# Fitting an antibody to the strands and aromatic helix of a polyketide cyclase family protein

This site asks a binder to combine different kinds of chemistry: it must cover tryptophans on a helix, meet the backbone hydrogen-bonding groups of a strand, and accommodate nearby lysines and arginines. The target is an Actinomycetota protein of the polyketide cyclase / dehydrase and lipid transport family, and the binder is an antibody Fv. Every structure and binding effect described here is a computational prediction, not a measurement.

Target: MEKIRAEIVDTGIELFYKTQLDIKAPAKVIFDLIADPKNHQKIDGSGMLKGELKAPDRLYLGASFGMKMKYVIPYIIKNHVVEFEENKSLAWRHLMHNVWRYELVELDPRTTRVIQTWDGRKARSKWWVSDSYQWVPRAMAKTLVRLKEMAEKQVS

Starting design: VH: EVQLVQSGAEVKKPGASVKVSCKASGYDDDAAPTHWVRQAPGQGLEWIGGILVAFGKIVYRRKFQGRVTMTADTSTSTVYMELSSLRSEDTAVYYCAREGEVPGFDVWGQGTLVTVSS VL: DVQVTQSPSSLSASVGDRVTITCRSSQSLLDDNGNNYLSWYLHKPGKAPQLLIYEASNRASGVPDRFSGSGSGTDFTLTISSLQPEDFATYYCMQDLQLPLTFGQGTKVEIK

Computed backbone of the complex, before any changes:
Amino acid sequence: MEKIRAEIVDTGIELFYKTQLDIKAPAKVIFDLIADPKNHQKIDGSGMLKGELKAPDRLYLGASFGMKMKYVIPYIIKNHVVEFEENKSLAWRHLMHNVWRYELVELDPRTTRVIQTWDGRKARSKWWVSDSYQWVPRAMAKTLVRLKEMAEKQVS
Amino acid sequence: EVQLVQSGAEVKKPGASVKVSCKASGYDDDAAPTHWVRQAPGQGLEWIGGILVAFGKIVYRRKFQGRVTMTADTSTSTVYMELSSLRSEDTAVYYCAREGEVPGFDVWGQGTLVTVSS
Amino acid sequence: DVQVTQSPSSLSASVGDRVTITCRSSQSLLDDNGNNYLSWYLHKPGKAPQLLIYEASNRASGVPDRFSGSGSGTDFTLTISSLQPEDFATYYCMQDLQLPLTFGQGTKVEIK
């Protein structure tokens, strides 16, 4: 049996992390999973996301959506969609301007390269995220594996 | 529309502790850092530290390290600052302030006078 | 620590006067993205401080246009183009480029 692992790509850039994984599904299937906030908890690789709050049924450019979180204590984050190109890319930020982004590159009709990035370079007050290198790449890699499992199950 | 409401004035003796609360209303997003700033009589503004609940991060000004503790209760949208081993020079008005969509301290609490006297 | 120093410490002015206050930083507050980590606050006795200017030159919401900020790097200026009765207060600059966050000493603007 082969273990599935996402690639953590060394960007050479501080506060900019990149992971990728080839998923055997069309880009539309994968994008629709990500565009539905209810799926975010199911794929979350950090273990901190506990559900959505005041979210639309499907994301769109400029949409706001809440995340119920728990690290040490429960808390709420509000996100804003800042990039939305159907079947190609989706990104959101929170108040401190860290950006979570998905990019989908369809390699063939049945296989899509999914690239996830976290971008903290435009964040104000970088001391809040100085330890992000310790957990973010690993959480993103786990998220991509779970996304692969969910997407490939839908296309049988 | 966002408001910060602080707990009332306190009178303390040297060596005691004080815990000041700062409750947010009108907006609830735990990605907004909360800072504490004080002003002693005849003095300027002095930053004490800050807490960002969403990131599990707390930063303290070095001179307060070991005497200050910041905590949060997200169920009530309240942050706390506790200052221990009080001295007379800790007599000040203590403000909480919150960052918003623009940089800087956009929203401030009304202030809490803490008086330390023997 | 980054120190920010205001000048003058106090001034007396009349309603209608143009007032300028300077803030100098011990190191540049300009980052690689072109943002200056400098803000200005107004503080009256018995009231909370109020944000006037963020990122050196941007007026906060609801702040009258007689208030303006300028400068970059290490030298910054707050200008009140025509002083009003409600503008008699103490003014502070603050840097938030690095910890600890630091305020200037304050400039008290008094009625002449």

Numbering is sequential along each chain. At the start, heavy-chain CDR-H1 follows the target strand from Y75 to K78, CDR-H2 surrounds target W128, and light-chain CDR-L3 covers target W127. Each round mutates the baseline, meaning the best design so far, and is compared with it.

## Round 1: heavy-chain A32V + F55T + light-chain N33A

Computed binding goes down sharply. Heavy-chain F55 lies against target H94, W128 and V129, whereas threonine only grazes target Y71. Light-chain A33 cannot keep asparagine's hydrogen bond to the target R121 backbone. Heavy-chain V32 meets target L95 more fully, but the whole pose shifts. Losing the aromatic ring is a plausible cause, though the mutations are not separated.

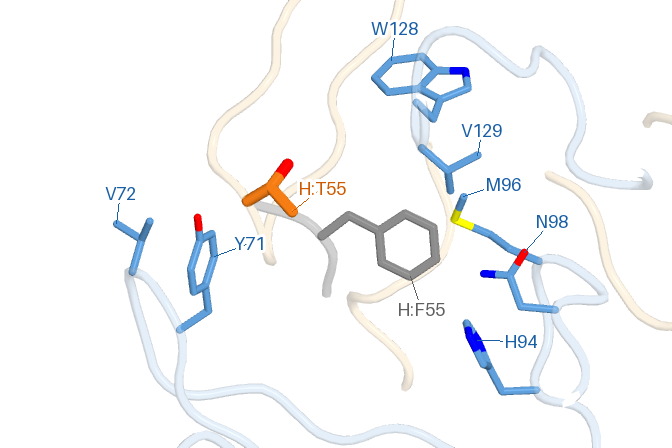
Heavy-chain F55T is shown with the old side chain gray, the new one orange, and target residues, including H94, W128 and V129, blue. In every panel, a dashed line is a polar contact in that particular model; the text counts only contacts that most of the models share.

## Round 2: heavy-chain Y27E + light-chain L101W

This pair ranks lower than the starting design. Heavy-chain E27 forms salt bridges with target K54 and K78, where tyrosine only brushes K78. Light-chain W101, however, rests on target S125 instead of W127, and heavy-chain F55 loses target W128. Exposed salt bridges compete with water and may not repay the disturbed packing around the tryptophans.

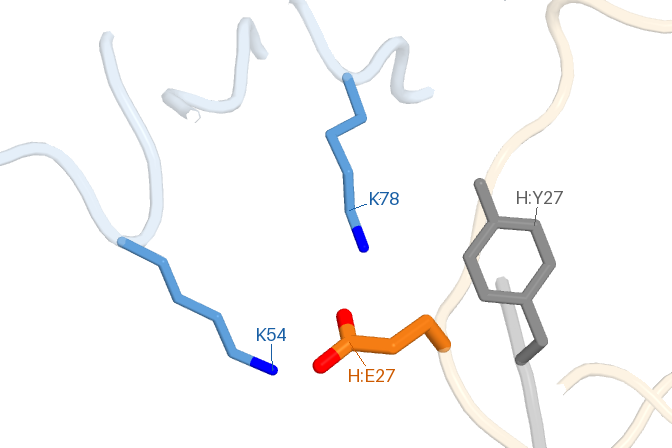
Heavy-chain Y27E appears with target K54 and K78.

## Round 3: heavy-chain G56W

Predicted binding is improved, and this design becomes the baseline. Glycine has no lasting contact with the target, while tryptophan spreads across the target loop of Y71, V72 and I73. Covering this hydrophobic patch with a broad ring probably explains the gain. Next door, heavy-chain F55 exchanges target W128 for M48 and W135.

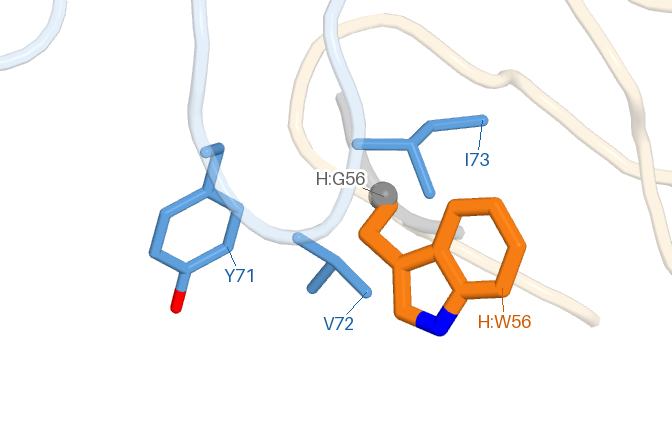
Heavy-chain G56W is drawn beside target Y71, V72 and I73.

## Round 4: heavy-chain D30H

Predicted binding is essentially unchanged, so the baseline keeps aspartate. Both residues lean on target Y75 and hydrogen-bond to the target I76 backbone through main chain and side chain. Histidine adds packing against I76 without evident benefit, and the negative charge seems dispensable here.

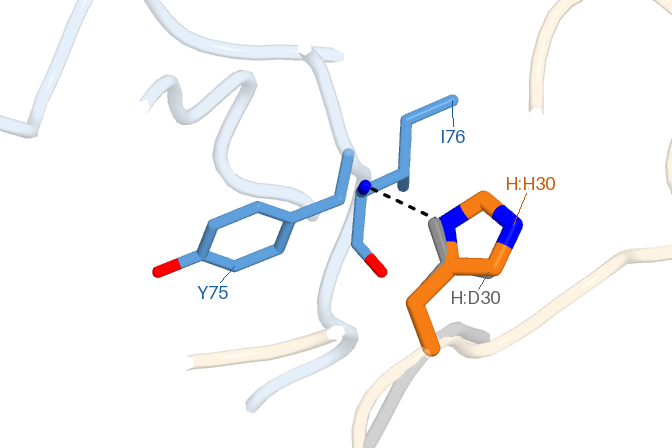
Heavy-chain D30H is shown with target Y75 and I76.

## Round 5: heavy-chain A31L

The mutation is expected to reduce affinity and is dropped. Alanine in this CDR-H1 position touches target H94, and leucine also reaches I77 and M96. Meanwhile, heavy-chain F55 loses target M48 and W135, and heavy-chain K57 loses its hydrogen bond to target S130. The added bulk may unsettle CDR-H2.

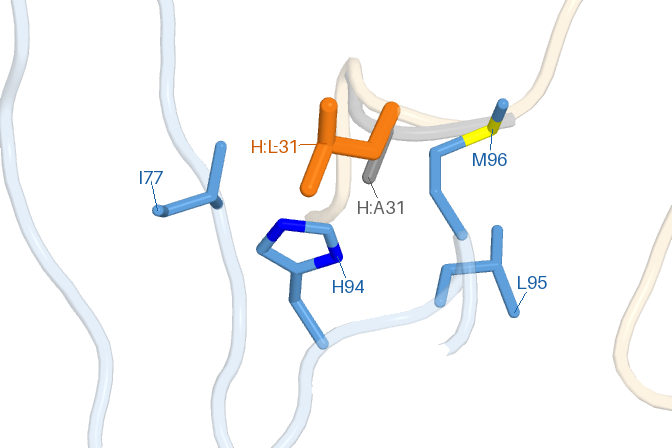
Heavy-chain A31L appears among target I77, H94, L95 and M96.

## Round 6: heavy-chain L52N + light-chain Y37R

Computed binding goes up, and both mutations enter the baseline. Heavy-chain N52 stays against target W128, as leucine does. In CDR-L1, light-chain R37 keeps tyrosine's hydrogen bond to the target R124 backbone and trades packing against R124 for a hydrogen bond to target S125. Elsewhere, the heavy-chain A54 backbone regains a bond to target Y75, while heavy-chain E101 loses its salt bridge to target R93. Better polar pairing may help, but neither mutation can be credited alone.

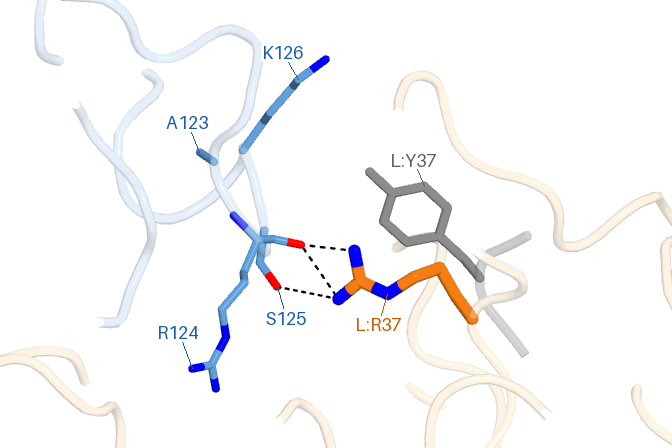
Light-chain Y37R is drawn with target A123, R124, S125 and K126.

## Round 7: heavy-chain D29N + V102Y

Predicted binding is reduced, and the baseline stands. Heavy-chain D29 sits against target I77 and K78 and bonds to the K78 backbone, but asparagine only skims this strand. The salt bridge from heavy-chain D28 to K78 also disappears. In CDR-H3, Y102 keeps valine's main-chain bond to target R124, so the loosened strand contact is the likelier cause.

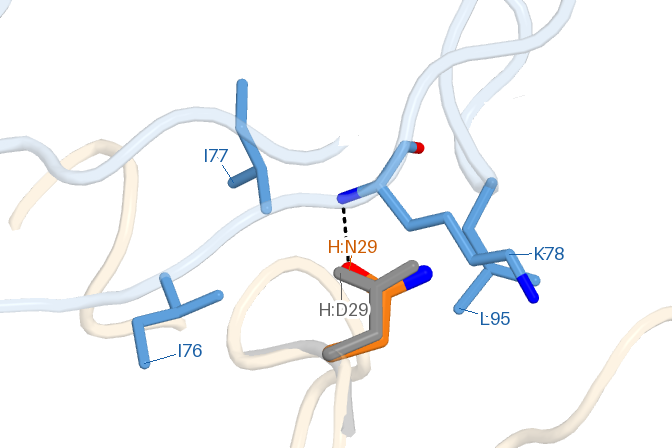
Heavy-chain D29N is shown near target I76, I77, K78 and L95.

## Round 8: heavy-chain D30M + V53W + P103Y

The design ranks far lower and is discarded. Heavy-chain M30 preserves main-chain pairing with target I76 but lacks aspartate's side-chain hydrogen bond. Heavy-chain W53 gives up valine's contact with target I73 for a glancing one with Y75. Heavy-chain Y103 meets target R124 more fully than proline does, apparently too little to offset these losses.

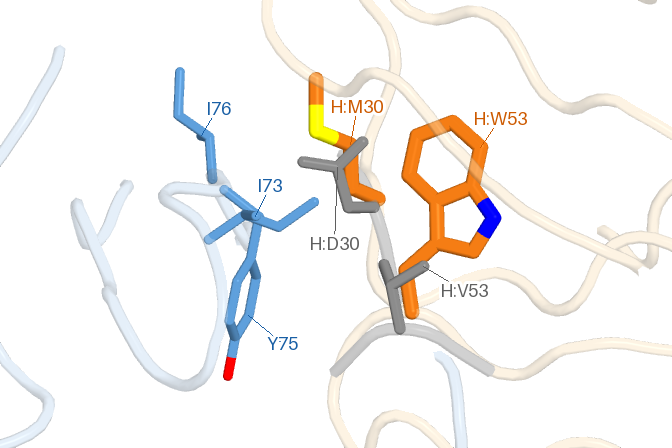
Heavy-chain D30M + V53W appears with target I73, Y75 and I76.

## Round 9: heavy-chain V102E

Computed binding holds about level, and valine stays. A glutamate near target R124 might seem set to form a salt bridge, yet it makes only faint contact, and valine's main-chain bond to R124 is lost. The contacts do not explain why that loss costs so little.

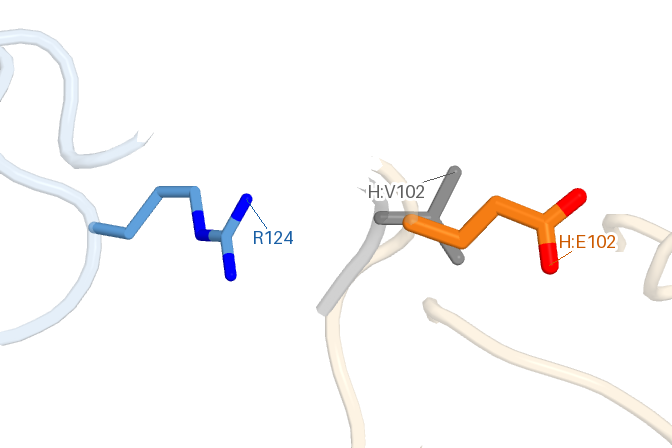
Heavy-chain V102E is drawn beside target R124.

## Round 10: heavy-chain D28T + D30H + F55Y

This combination is expected to enhance affinity and becomes the baseline. Heavy-chain F55 by now rests only on target V129. Tyrosine keeps that contact, adds target M96 and W128, and hydrogen-bonds to target H94 and N98, so its ring and hydroxyl seem to suit a partly polar pocket.

Heavy-chain T28 trades a salt bridge with target K78 for packing against I76, which heavy-chain H30 now also touches. Tyrosine is an appealing explanation, since D30H alone is neutral in round 4, but its contribution is not isolated.

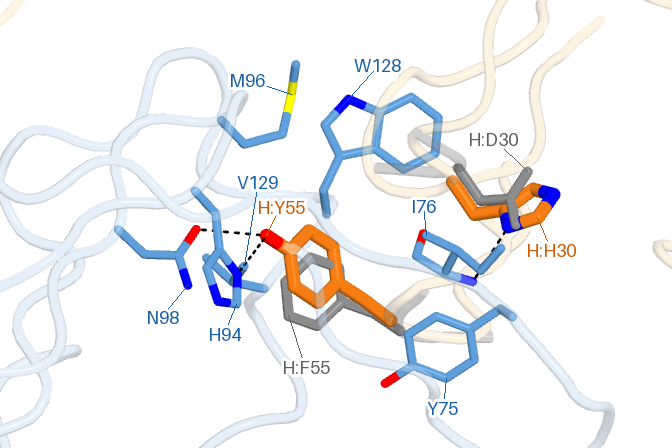
Heavy-chain F55Y + D30H is shown with target Y75, I76, H94, M96, N98, W128 and V129.

## Round 11: heavy-chain A31R + light-chain L97I + Q98D

Predicted binding is greatly reduced, and nothing is kept. Heavy-chain A31 touches target I77 in this baseline. Arginine extends to target H94 and L95 and hydrogen-bonds to H94, while heavy-chain Y55 loses target M96 and heavy-chain H35 loses target W128. Both light-chain positions remain at the fringe of target W127, which makes crowding by arginine a reasonable suspect.

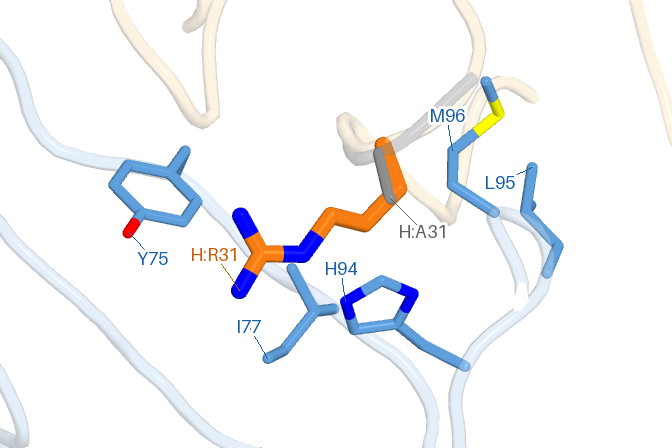
Heavy-chain A31R appears among target Y75, I77, H94, L95 and M96.

## Round 12: heavy-chain H30D + light-chain L99P + L101P

Computed binding goes down steeply, leaving the baseline in place. Heavy-chain D30 keeps the hydrogen bonds to target I76 but loses histidine's packing there. Both light-chain prolines still touch target W127, as the leucines do, yet heavy-chain Y55 and V59 lose target W128. Proline restricts the backbone, so a reshaped CDR-L3 may disturb the fit around the helix.

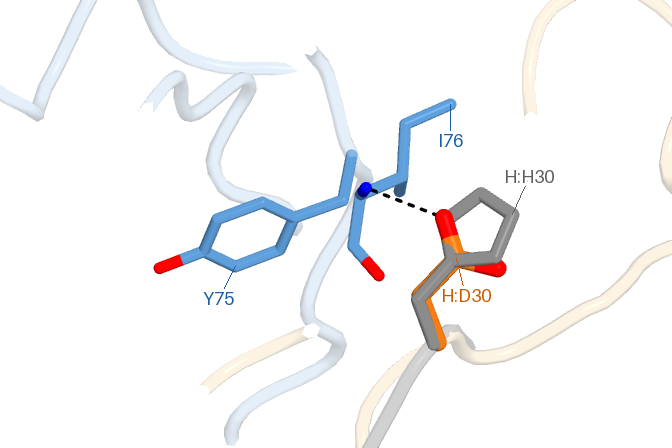
Heavy-chain H30D is drawn with target Y75 and I76.

## Round 13: heavy-chain Y55A + G100V + P103D

These mutations rank lower and are set aside. Heavy-chain A55 retains target W128 but loses tyrosine's hydrogen bonds and its contacts with target M96 and V129. In CDR-H3, V100 gives up glycine's main-chain bond to target R124 and only brushes target L95. Heavy-chain D103 turns a marginal contact with R124 into a salt bridge, which seemingly cannot compensate.

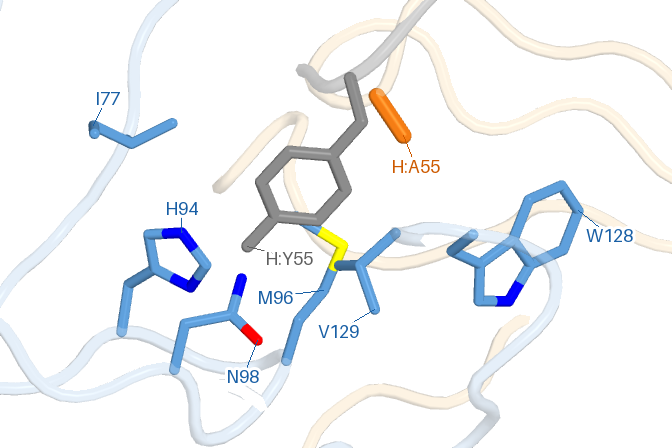
Heavy-chain Y55A is shown with target I77, H94, M96, N98, W128 and V129.

## Round 14: heavy-chain A31V

Predicted binding is reduced, so alanine remains. Valine leaves target I77 for H94, L95 and M96, and heavy-chain Y55 loses its own contact with M96. Even a modest branched side chain appears to compete with CDR-H2 for room.

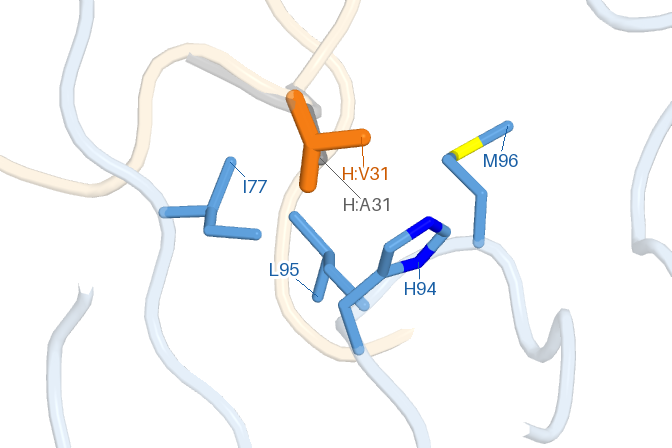
Heavy-chain A31V appears beside target I77, H94, L95 and M96.

## Round 15: heavy-chain A31D + N52L

The pair is expected to reduce affinity and is not carried forward. Heavy-chain D31 keeps target I77 and adds L95, placing a charge among hydrophobic side chains. Heavy-chain Y55 loses target M96 and its hydrogen bond to target H94. The restored leucine touches target W128 just as asparagine does. Crowding at heavy-chain position 31 again fits, although the reversion may contribute.

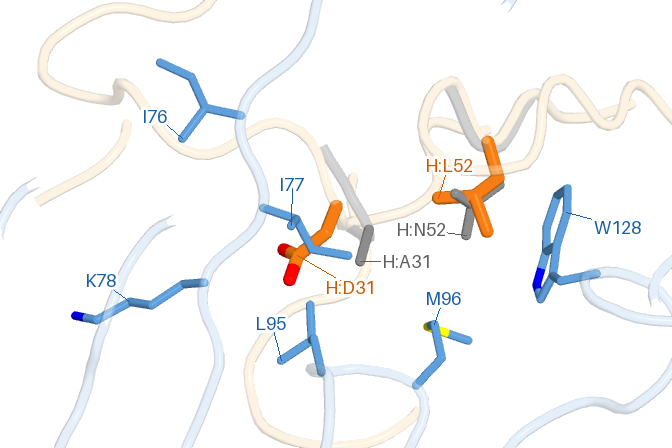
Heavy-chain A31D + N52L is drawn with target residues including I77, L95, M96 and W128.

## Round 16: heavy-chain H30Y + V53I

Computed binding goes down, and the baseline is retained. Heavy-chain Y30 still lies against target Y75 and I76 but lacks histidine's side-chain bond to the I76 backbone. Heavy-chain I53 keeps target I73 and adds Y75, while heavy-chain Y55 loses target M96. The extra packing apparently does not make up for these losses.

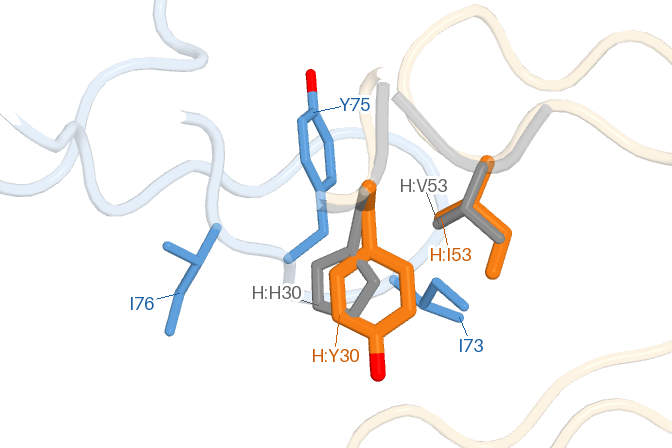
Heavy-chain H30Y + V53I is shown near target I73, Y75 and I76.

## The resulting design

The best design is the baseline from round 10, carrying heavy-chain D28T + D30H + L52N + F55Y + G56W and light-chain Y37R. It ranks far higher than the start, and its interface is predicted with confidence.

Final design: VH: EVQLVQSGAEVKKPGASVKVSCKASGYTDHAAPTHWVRQAPGQGLEWIGGINVAYWKIVYRRKFQGRVTMTADTSTSTVYMELSSLRSEDTAVYYCAREGEVPGFDVWGQGTLVTVSS VL: DVQVTQSPSSLSASVGDRVTITCRSSQSLLDDNGNNRLSWYLHKPGKAPQLLIYEASNRASGVPDRFSGSGSGTDFTLTISSLQPEDFATYYCMQDLQLPLTFGQGTKVEIK

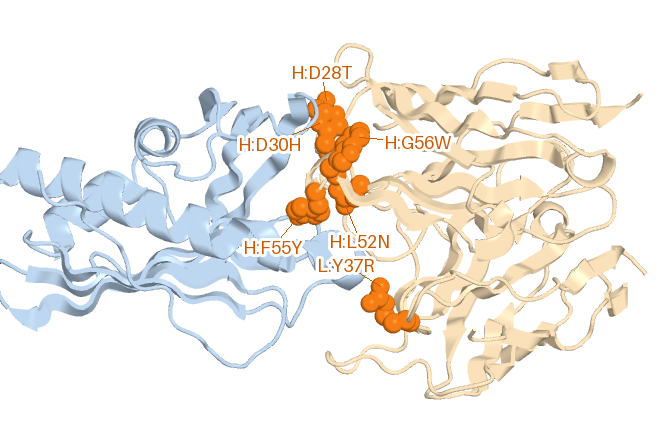
The whole complex shows the target in pale blue, the binder in pale orange, and side chains that differ from the start as orange spheres.

## What this target wants from a binder

The predictions favor aromatic side chains in CDR-H2. Heavy-chain W56 over target Y71 to I73 is the only gain traced to a single mutation. Heavy-chain Y55, favored as part of a combination, offers a ring to target M96, W128 and V129 and a hydroxyl to H94 and N98.

Along the target strand, they favor heavy-chain D29, then histidine or aspartate at position 30, whose side chains bond to the target I76 backbone. Heavy-chain position 31 does best as alanine: every design with a larger residue there ranks lower, despite added contacts.

Around the target helix and its preceding loop, the favored design pairs heavy-chain N52 with light-chain R37, keeps light-chain L99 and L101 against target W127, and holds target R124 with CDR-H3 backbone bonds and a salt bridge from heavy-chain E99.

On the less certain evidence of combined mutations, the predictions disfavor removing the ring at heavy-chain 55, enlarging heavy-chain V53, and replacing the light-chain leucines at 99 and 101. New salt bridges do not rescue the designs that give up established packing and hydrogen bonds.